# Design review: a nanobody against a DUF1499 domain-containing protein

## The starting design and how it sits

The target is a DUF1499 domain-containing protein from an unclassified member of the Acidobacteriota; the sequence may be one domain of a longer protein.

Target sequence: MNSKATRLALLLLALGAIWAATAWPRINDVQTGRTPEYPDLRVHEYAASPEKVAQAIKDVLGRLPGWTLVGAGQGSAGHAIQALHETGFFVLKEEITIQIRREGGRTRVSVRSRSQTGPWDLGQNARNIRELLAALDAQVSS

The binder is a nanobody, a single antibody domain that reaches its target mainly through three loops, CDR1 to CDR3.

Starting binder sequence: DVQLVESGGGLVQPGGSLRLSCAASESIVSKSYMAWYRQGPGEQRELVAVITISGSTFYADSVKGRFTISRDNAKNMVYLLMSNLRPEDTAVYYCNRLKKGPWGQGTQVTVSS

Structure prediction before any mutation:
Amino acid sequence: MNSKATRLALLLLALGAIWAATAWPRINDVQTGRTPEYPDLRVHEYAASPEKVAQAIKDVLGRLPGWTLVGAGQGSAGHAIQALHETGFFVLKEEITIQIRREGGRTRVSVRSRSQTGPWDLGQNARNIRELLAALDAQVSS
Amino acid sequence: DVQLVESGGGLVQPGGSLRLSCAASESIVSKSYMAWYRQGPGEQRELVAVITISGSTFYADSVKGRFTISRDNAKNMVYLLMSNLRPEDTAVYYCNRLKKGPWGQGTQVTVSS
């Protein structure tokens, strides 16, 4: 490998490293409506009752690969569902808390996804929230 | 391959207590979601308790408030303290990483008056 090809390869590696370092915020705890690094991740609202939305979330969790429902409860503030997520690739593991509350005749769903390890999630917590809420929107809106 | 050996089961009266132990053949307890499952006669295996890497714990509704999962990372051990036992807790108890196989032999817990 000549010196010009070596310099080009090193430049491309450096550009790739810069892109990777800027592709995702260096955080590991993401919550809808509370994480300014992800302004697109907002609380979702549904016309369906909190009970119907909670059941839809449990159904979605049963279908999504890598997700495990580990707890569900109901209190004066509404329903709470806890789940765990892991991928085989990168071995990333997250704890997810889902809050379901009735407000103003609508059901509001807030999702928090936080990493079990490390200070940087490589975007995984945001991907978790997007995946869950997209599947929930499809399930409830139909 | 990871081997998991459960122990500490036995016969106990209703209201009694038992502490189950799980020994893993490799250092995986600190790096994994660890879980206890149980399988009663003619039933499917069900998740009973989970401990996460960060130490958060989760329980099936049927055991919440009565069972406690814990671990010792240095010894590569997971425990299940079962108190106020009921006849419906009668099952073979298994330890594993969450949603993983293979399964060990389990340890029999029998709650009988």

Binder residues are numbered sequentially along the chain, not by an antibody scheme. Every structure and every binding outcome below is a computer prediction; nothing here has been measured.

In the starting model, the nanobody lies across target strands that include W67, T68, V70, Q82, L84, H85, E86, K93, E94 and E95, and reaches the loop residues Q116 and T117. This surface mixes a greasy patch around L84 and V70 with charged side chains of both signs.

From CDR1, binder Y33 packs on target L84, K93 and Q116, while its side chain hydrogen-bonds to the backbone of H85 and E94. CDR2 supplies the broadest contact. T52 packs on L84 and hydrogen-bonds to Q116; I53 packs on K93, Q116 and T117; the backbones of I53 and S54 both hydrogen-bond to Q116; S56 hydrogen-bonds to E95; and F58 packs on V70, Q82 and E95. From CDR3, L98 packs on T68 and L84, K99 hydrogen-bonds through its side chain to the backbone of W67 and packs on T68, and K100 forms a salt bridge with E86.

## S54R

S54 sits in CDR2, where its backbone hydrogen-bonds to target Q116 but its small side chain adds no listed contact. The mutation puts a long, positively charged arginine there.

The variant is predicted to bind better than the starting design and becomes the current lead. R54 keeps the backbone hydrogen bond and now packs on Q116, which may explain the gain. It also lies close to R114, a like charge that should count against it, and neighboring I53 no longer packs on T117.

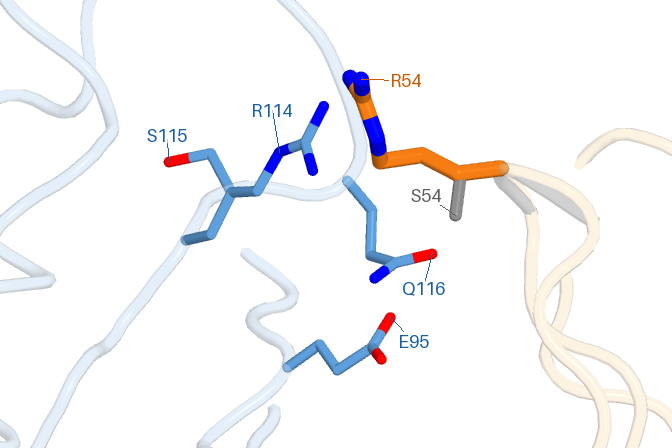
Close-up of S54R with the old side chain in gray, the new one in orange and target residues E95, R114, S115 and Q116 in blue. In every panel, a dashed line is a polar contact in that particular model; the text follows the consensus of the predictions, so the two can differ.

## S32N/I53L

This variant carries two mutations. S32, in CDR1, has no steady contact with the target. I53, in CDR2, packs on K93 and Q116 and hydrogen-bonds to Q116 through its backbone. Leucine has the same size and greasy character as isoleucine but a different branching.

The modelled interface improves, and the pair is carried forward in the current lead. L53 retains the contacts of I53, N32 only grazes K93, and the backbone of K31 gains a hydrogen bond to K93. That new bond may contribute, but the mutations came together, so neither can be given the credit.

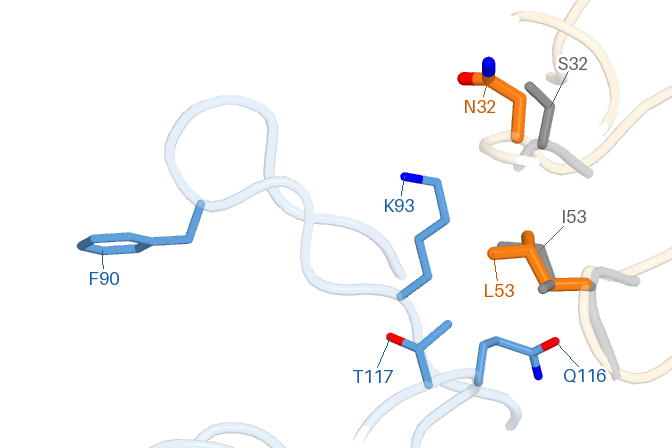
Close-up of S32N and I53L, with target residues F90, K93, Q116 and T117.

## T52D

T52 is a CDR2 residue that packs on target L84 and hydrogen-bonds to Q116. Aspartate is similar in size but brings a negative charge.

The calculation strongly disfavors this variant, so the current lead stays. The model no longer settles on a reliable placement for the binder, and no new contacts can be read from it. A likely reason is that a charged group is costly to bury beside greasy L84.

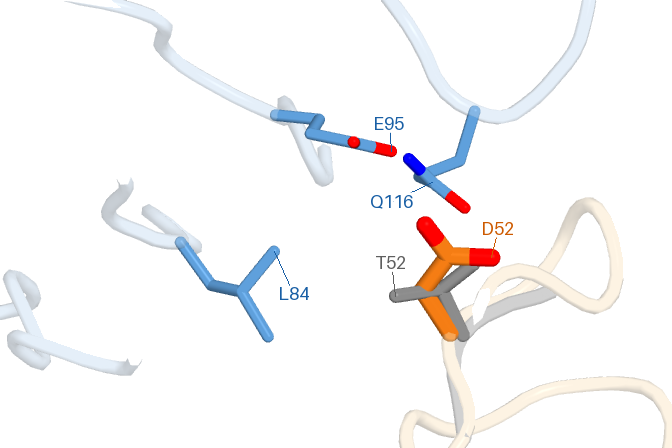
Close-up of T52D, laid onto the earlier design's pose, with target residues L84, E95 and Q116.

## L53T

In the current lead, L53 packs on K93 and Q116, and its backbone hydrogen-bonds to Q116. Threonine is shorter and more polar.

The variant is predicted to bind far worse and is dropped. T53 keeps the backbone hydrogen bond and even adds another to Q116, but the packing on K93 and Q116 disappears. The extra polar contact apparently does not repay the lost greasy surface.

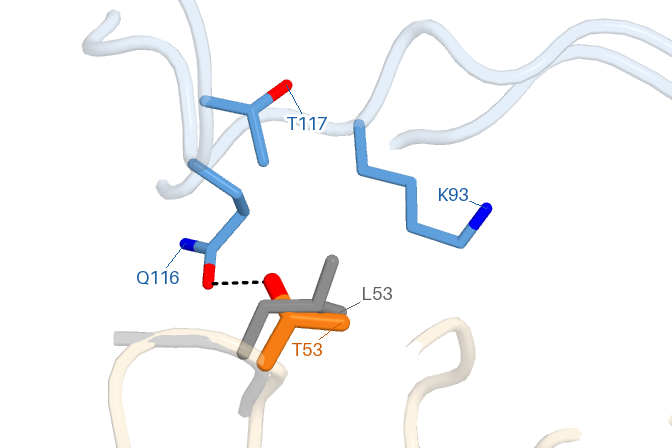
Close-up of L53T, with target residues K93, Q116 and T117.

## Y33F

Y33 of CDR1 now packs on L84, E86, K93 and Q116, and its side chain hydrogen-bonds to the backbone of H85 and E94. Phenylalanine keeps the aromatic ring but lacks the hydroxyl that makes those bonds.

This variant ranks better than its parent and becomes the current lead. F33 retains all the packing and loses both hydrogen bonds, so the contact list alone does not explain the gain. One possibility is that burying the hydroxyl cost more than its bonds returned.

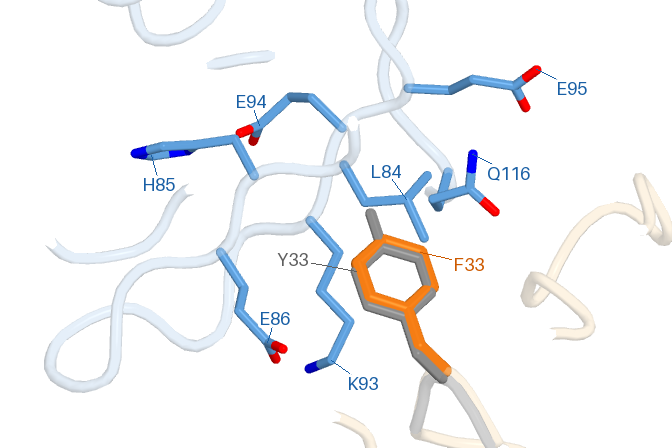
Close-up of Y33F, with target residues L84, H85, E86, K93, E94, E95 and Q116.

## T52L

This mutation returns to T52, which packs on L84 and hydrogen-bonds to Q116. Leucine is bulkier and greasy, and cannot make that hydrogen bond.

The variant ranks worse, and the current lead is kept. L52 packs on L84, E95 and Q116, but the threonine's hydrogen bond is gone. Elsewhere, K31 loses its backbone bond to K93, S56 its hydrogen bond to E95, and F58 its packing on E95. The larger side chain probably disturbs its surroundings more than its added packing helps.

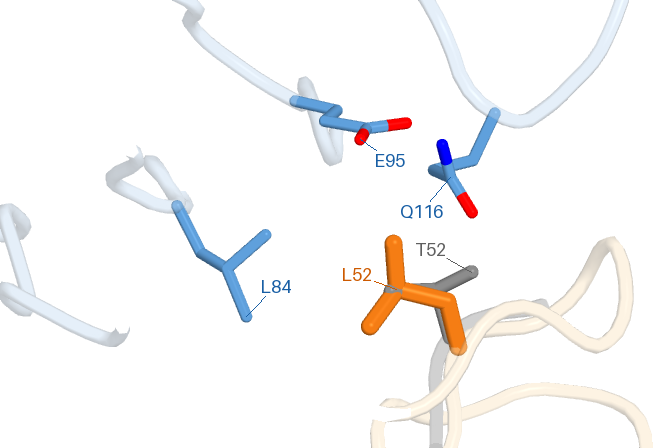
Close-up of T52L, with target residues L84, E95 and Q116.

## K99Y

K99, in CDR3, hydrogen-bonds through its side chain to the backbone of W67 and packs on T68. Tyrosine exchanges the flexible, charged chain for a broad aromatic ring.

The modelled interface deteriorates sharply, and the mutation is not carried forward. The predicted placement becomes unreliable, leaving no contacts to compare. Loss of lysine's amine, which made the bond to W67, is a plausible cause.

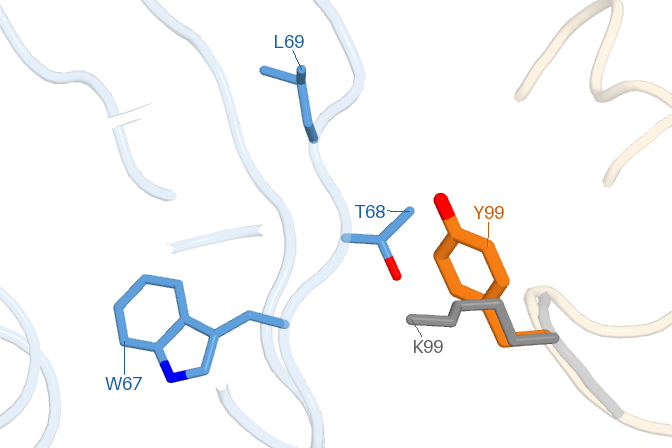
Close-up of K99Y, laid onto the earlier design's pose, with target residues W67, T68 and L69.

## K99I

The same lysine, with its hydrogen bond to the W67 backbone and packing on T68, is now replaced by isoleucine, which is greasy, uncharged and more compact than tyrosine.

Again the variant is predicted to bind far worse, and the current lead stands. This model also lacks a trustworthy binding pose. Since isoleucine too lacks the amine, the result fits the idea that lysine's polar end matters here.

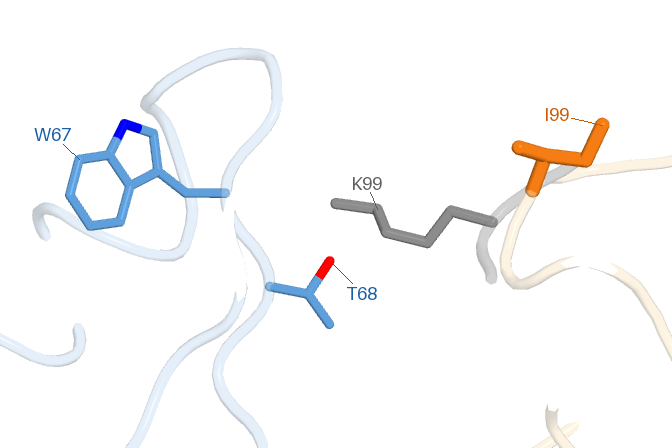
Close-up of K99I, laid onto the earlier design's pose, with target residues W67 and T68.

## R54G

R54 packs on Q116, hydrogen-bonds to it through its backbone, and lies near the like-charged R114. Glycine removes the side chain altogether, and the crowding of charge with it.

The calculation disfavors the change, and R54 stays in the current lead. G54 keeps its backbone hydrogen bond but has no side chain to pack on Q116, and K31 loses its backbone bond to K93. The missing packing is the likeliest reason.

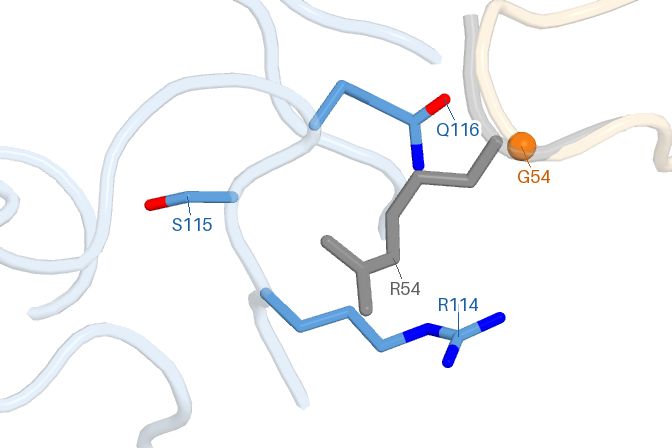
Close-up of R54G, with target residues R114, S115 and Q116.

## L53N/Y59V

Two CDR2 mutations are made together. L53 packs on K93 and Q116 and bonds to Q116 through its backbone; Y59 makes only slight contact with V70. Asparagine makes position 53 polar, while valine trims position 59.

The pair ranks far worse than the current lead and is set aside. N53 keeps the backbone bond and packing on Q116 but loses K93, while V59 still makes only slight contact with V70. Polarity at position 53 may be the problem, though the pairing leaves that unproven.

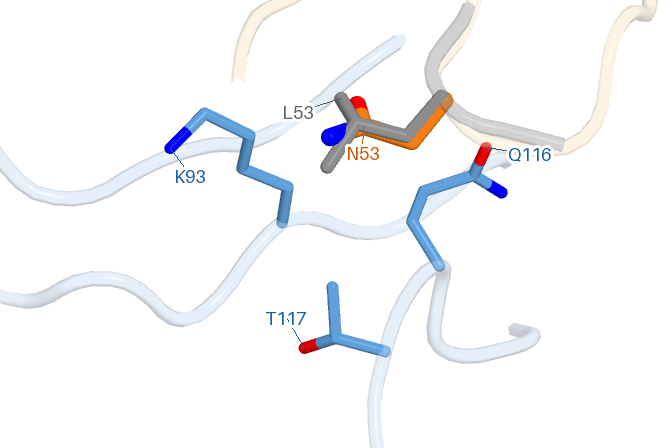
Close-up of L53N, with target residues K93, Q116 and T117.

## L53V

Here L53, with its packing on K93 and Q116 and its backbone bond to Q116, is changed alone. Valine is smaller but still greasy.

The variant is predicted to bind about as well as the current lead, which is retained. V53 keeps the backbone bond and the packing on Q116, while contact with K93 is lost. Keeping a greasy side chain seems to make up for the smaller size.

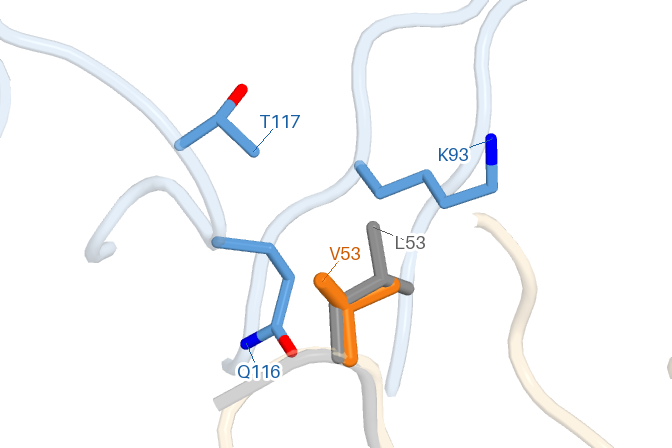
Close-up of L53V, with target residues K93, Q116 and T117.

## R54Y

R54 packs on Q116 and bonds to it through its backbone, with R114 close by. Tyrosine is also large, but it is aromatic and uncharged.

The variant ranks far worse, and the current lead is unchanged. Y54 packs on E95 and R114 instead, giving up both contacts with Q116. K31 loses its backbone bond to K93, and K100 moves close to that same lysine, a like charge. The bulky ring probably cannot fit while preserving the local arrangement.

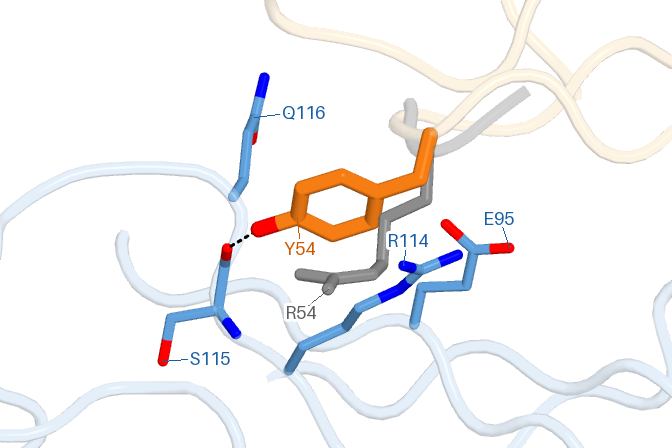
Close-up of R54Y, with the old binder laid onto the new pose and target residues E95, R114, S115 and Q116.

## V50Y

V50 lies at the edge of the contact, lightly touching V70 and L84. Tyrosine is much larger and adds a hydroxyl.

The calculation strongly disfavors it, and the current lead keeps V50. No dependable pose emerges, so the new contacts are unknown. The likely reason is size: a small side chain has been replaced by a large one close to the target's greasy patch.

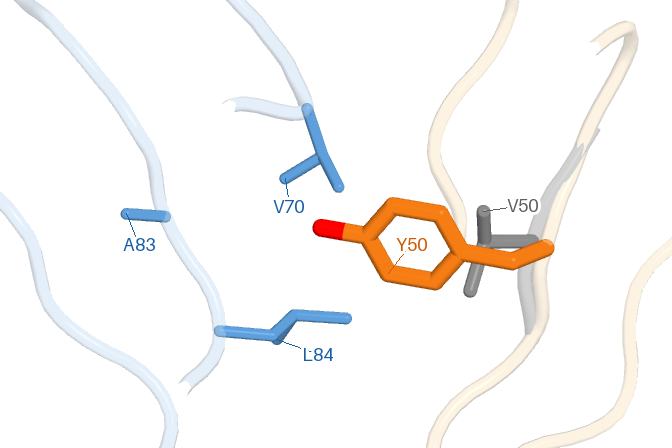
Close-up of V50Y, laid onto the earlier design's pose, with target residues V70, A83 and L84.

## R54N/Y59E

This variant combines two CDR2 mutations. R54 packs on Q116 and bonds to it through its backbone; Y59 has slight contact with V70. Asparagine is shorter and uncharged, and glutamate brings a negative charge.

The modelled interface deteriorates, and neither mutation is kept. N54 retains the backbone bond but not the packing on Q116, while E59 touches V70 as lightly as before. The lost packing may contribute, but the two effects cannot be separated.

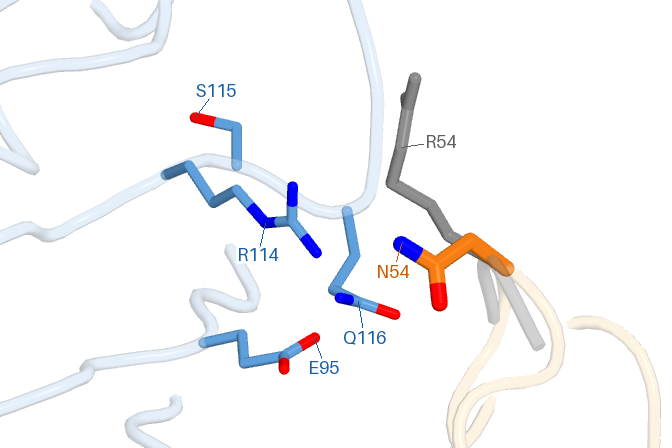
Close-up of R54N, with target residues E95, R114, S115 and Q116.

## L53K/S56H

Both mutations are in CDR2. L53 packs on K93 and Q116 and bonds to Q116 through its backbone, and S56 hydrogen-bonds to E95. Lysine is long and positively charged; histidine is larger than serine and can still hydrogen-bond.

The pair is predicted to bind far worse, so the current lead remains. K53 keeps the listed contacts of L53, and H56 keeps the bond to E95 while adding packing, but K31 loses its backbone bond to K93. Placing a positive charge beside K93 is a plausible fault, though the contribution of S56H is unresolved.

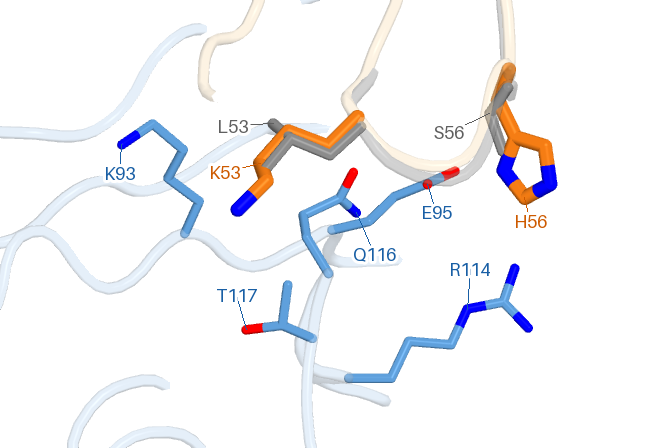
Close-up of L53K and S56H, with target residues K93, E95, R114, Q116 and T117.

## R54E

R54 packs on Q116, bonds to it through its backbone, and sits near R114. Glutamate reverses the charge, offering R114 an opposite partner.

Even so, the variant ranks worse, and R54 is kept. E54 forms a salt bridge with R114 and preserves both contacts with Q116. On paper this looks like an improvement, so the contacts do not explain the result.

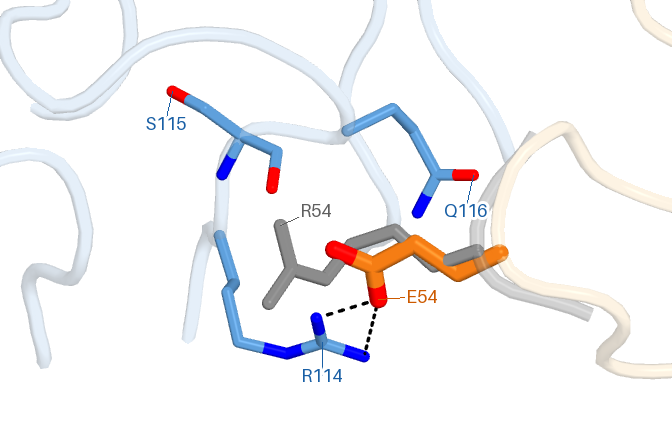
Close-up of R54E, with target residues R114, S115 and Q116.

## F33L

F33 packs on L84, E86, K93 and Q116. Leucine is also greasy, but smaller and without an aromatic ring.

The variant is predicted to bind far worse and is not adopted. The model gives no reliable placement, so its contacts cannot be compared. The loss of the broad, flat ring is the likely reason.

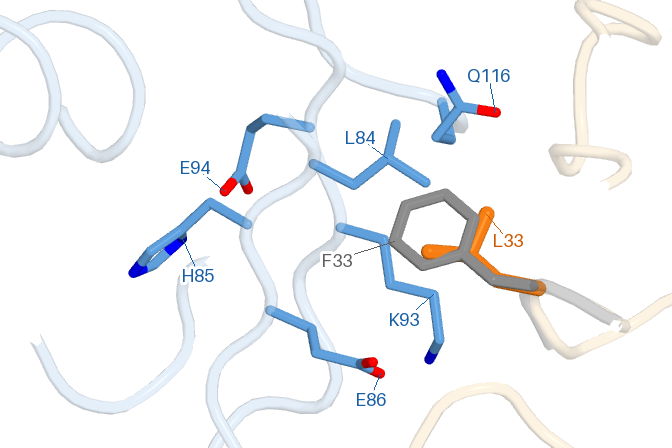
Close-up of F33L, laid onto the earlier design's pose, with target residues L84, H85, E86, K93, E94 and Q116.

## The overall best design

The best design overall is the lead established by Y33F, which carries S32N, Y33F, I53L and S54R relative to the start. It is predicted to bind far better than the starting design, and its modelled pose is a confident one.

Final binder sequence: DVQLVESGGGLVQPGGSLRLSCAASESIVSKNFMAWYRQGPGEQRELVAVITLRGSTFYADSVKGRFTISRDNAKNMVYLLMSNLRPEDTAVYYCNRLKKGPWGQGTQVTVSS

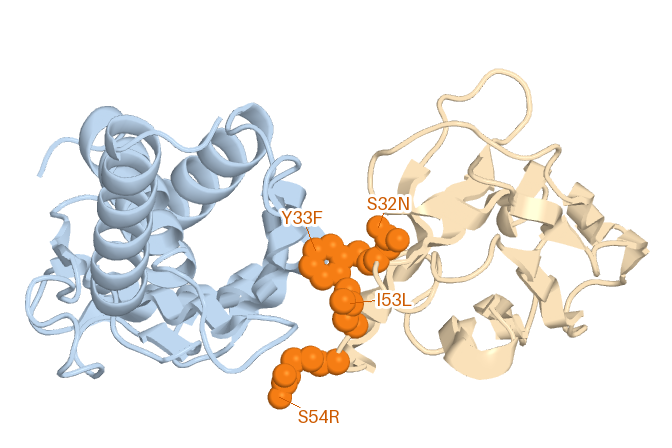
The whole final complex, with the target in pale blue, the binder in pale orange and the side chains that differ from the start as orange spheres.

## What this target wants from a binder

The predictions favor an aromatic, greasy residue at position 33, set against target L84, E86, K93 and Q116. Phenylalanine ranks above tyrosine, and leucine falls far behind: the ring matters more than the hydroxyl's hydrogen bonds.

Position 52 favors a small, uncharged side chain that can pack on L84 and hydrogen-bond to Q116. Threonine does both; leucine is worse and aspartate much worse. At position 53, a greasy, branched side chain suits the K93 and Q116 surface. Leucine and valine rank alike, while threonine is far worse. Asparagine and lysine also fared badly, but only alongside other mutations.

Arginine is the best residue tried at position 54. Packing on Q116 is part of the likely story, but glutamate packs there too and still ranks worse, so neither packing nor simple charge matching is a full guide. Tyrosine is the poorest choice tried there.

In CDR3, the predictions favor keeping K99, whose side chain bonds to the backbone of W67; both uncharged replacements are strongly disfavored. V50 is best left small. S56, F58 and L98 also carry contacts in the final model, to E95, to V70, Q82 and E95, and to T68 and L84 respectively, but no mutation tests any of them alone.

The broader lesson is to preserve the greasy and aromatic packing around L84 and Q116, along with the few polar contacts that hold its edges, and to avoid bulk or charge where the fit is close. A new hydrogen bond or salt bridge is not enough by itself to expect stronger binding.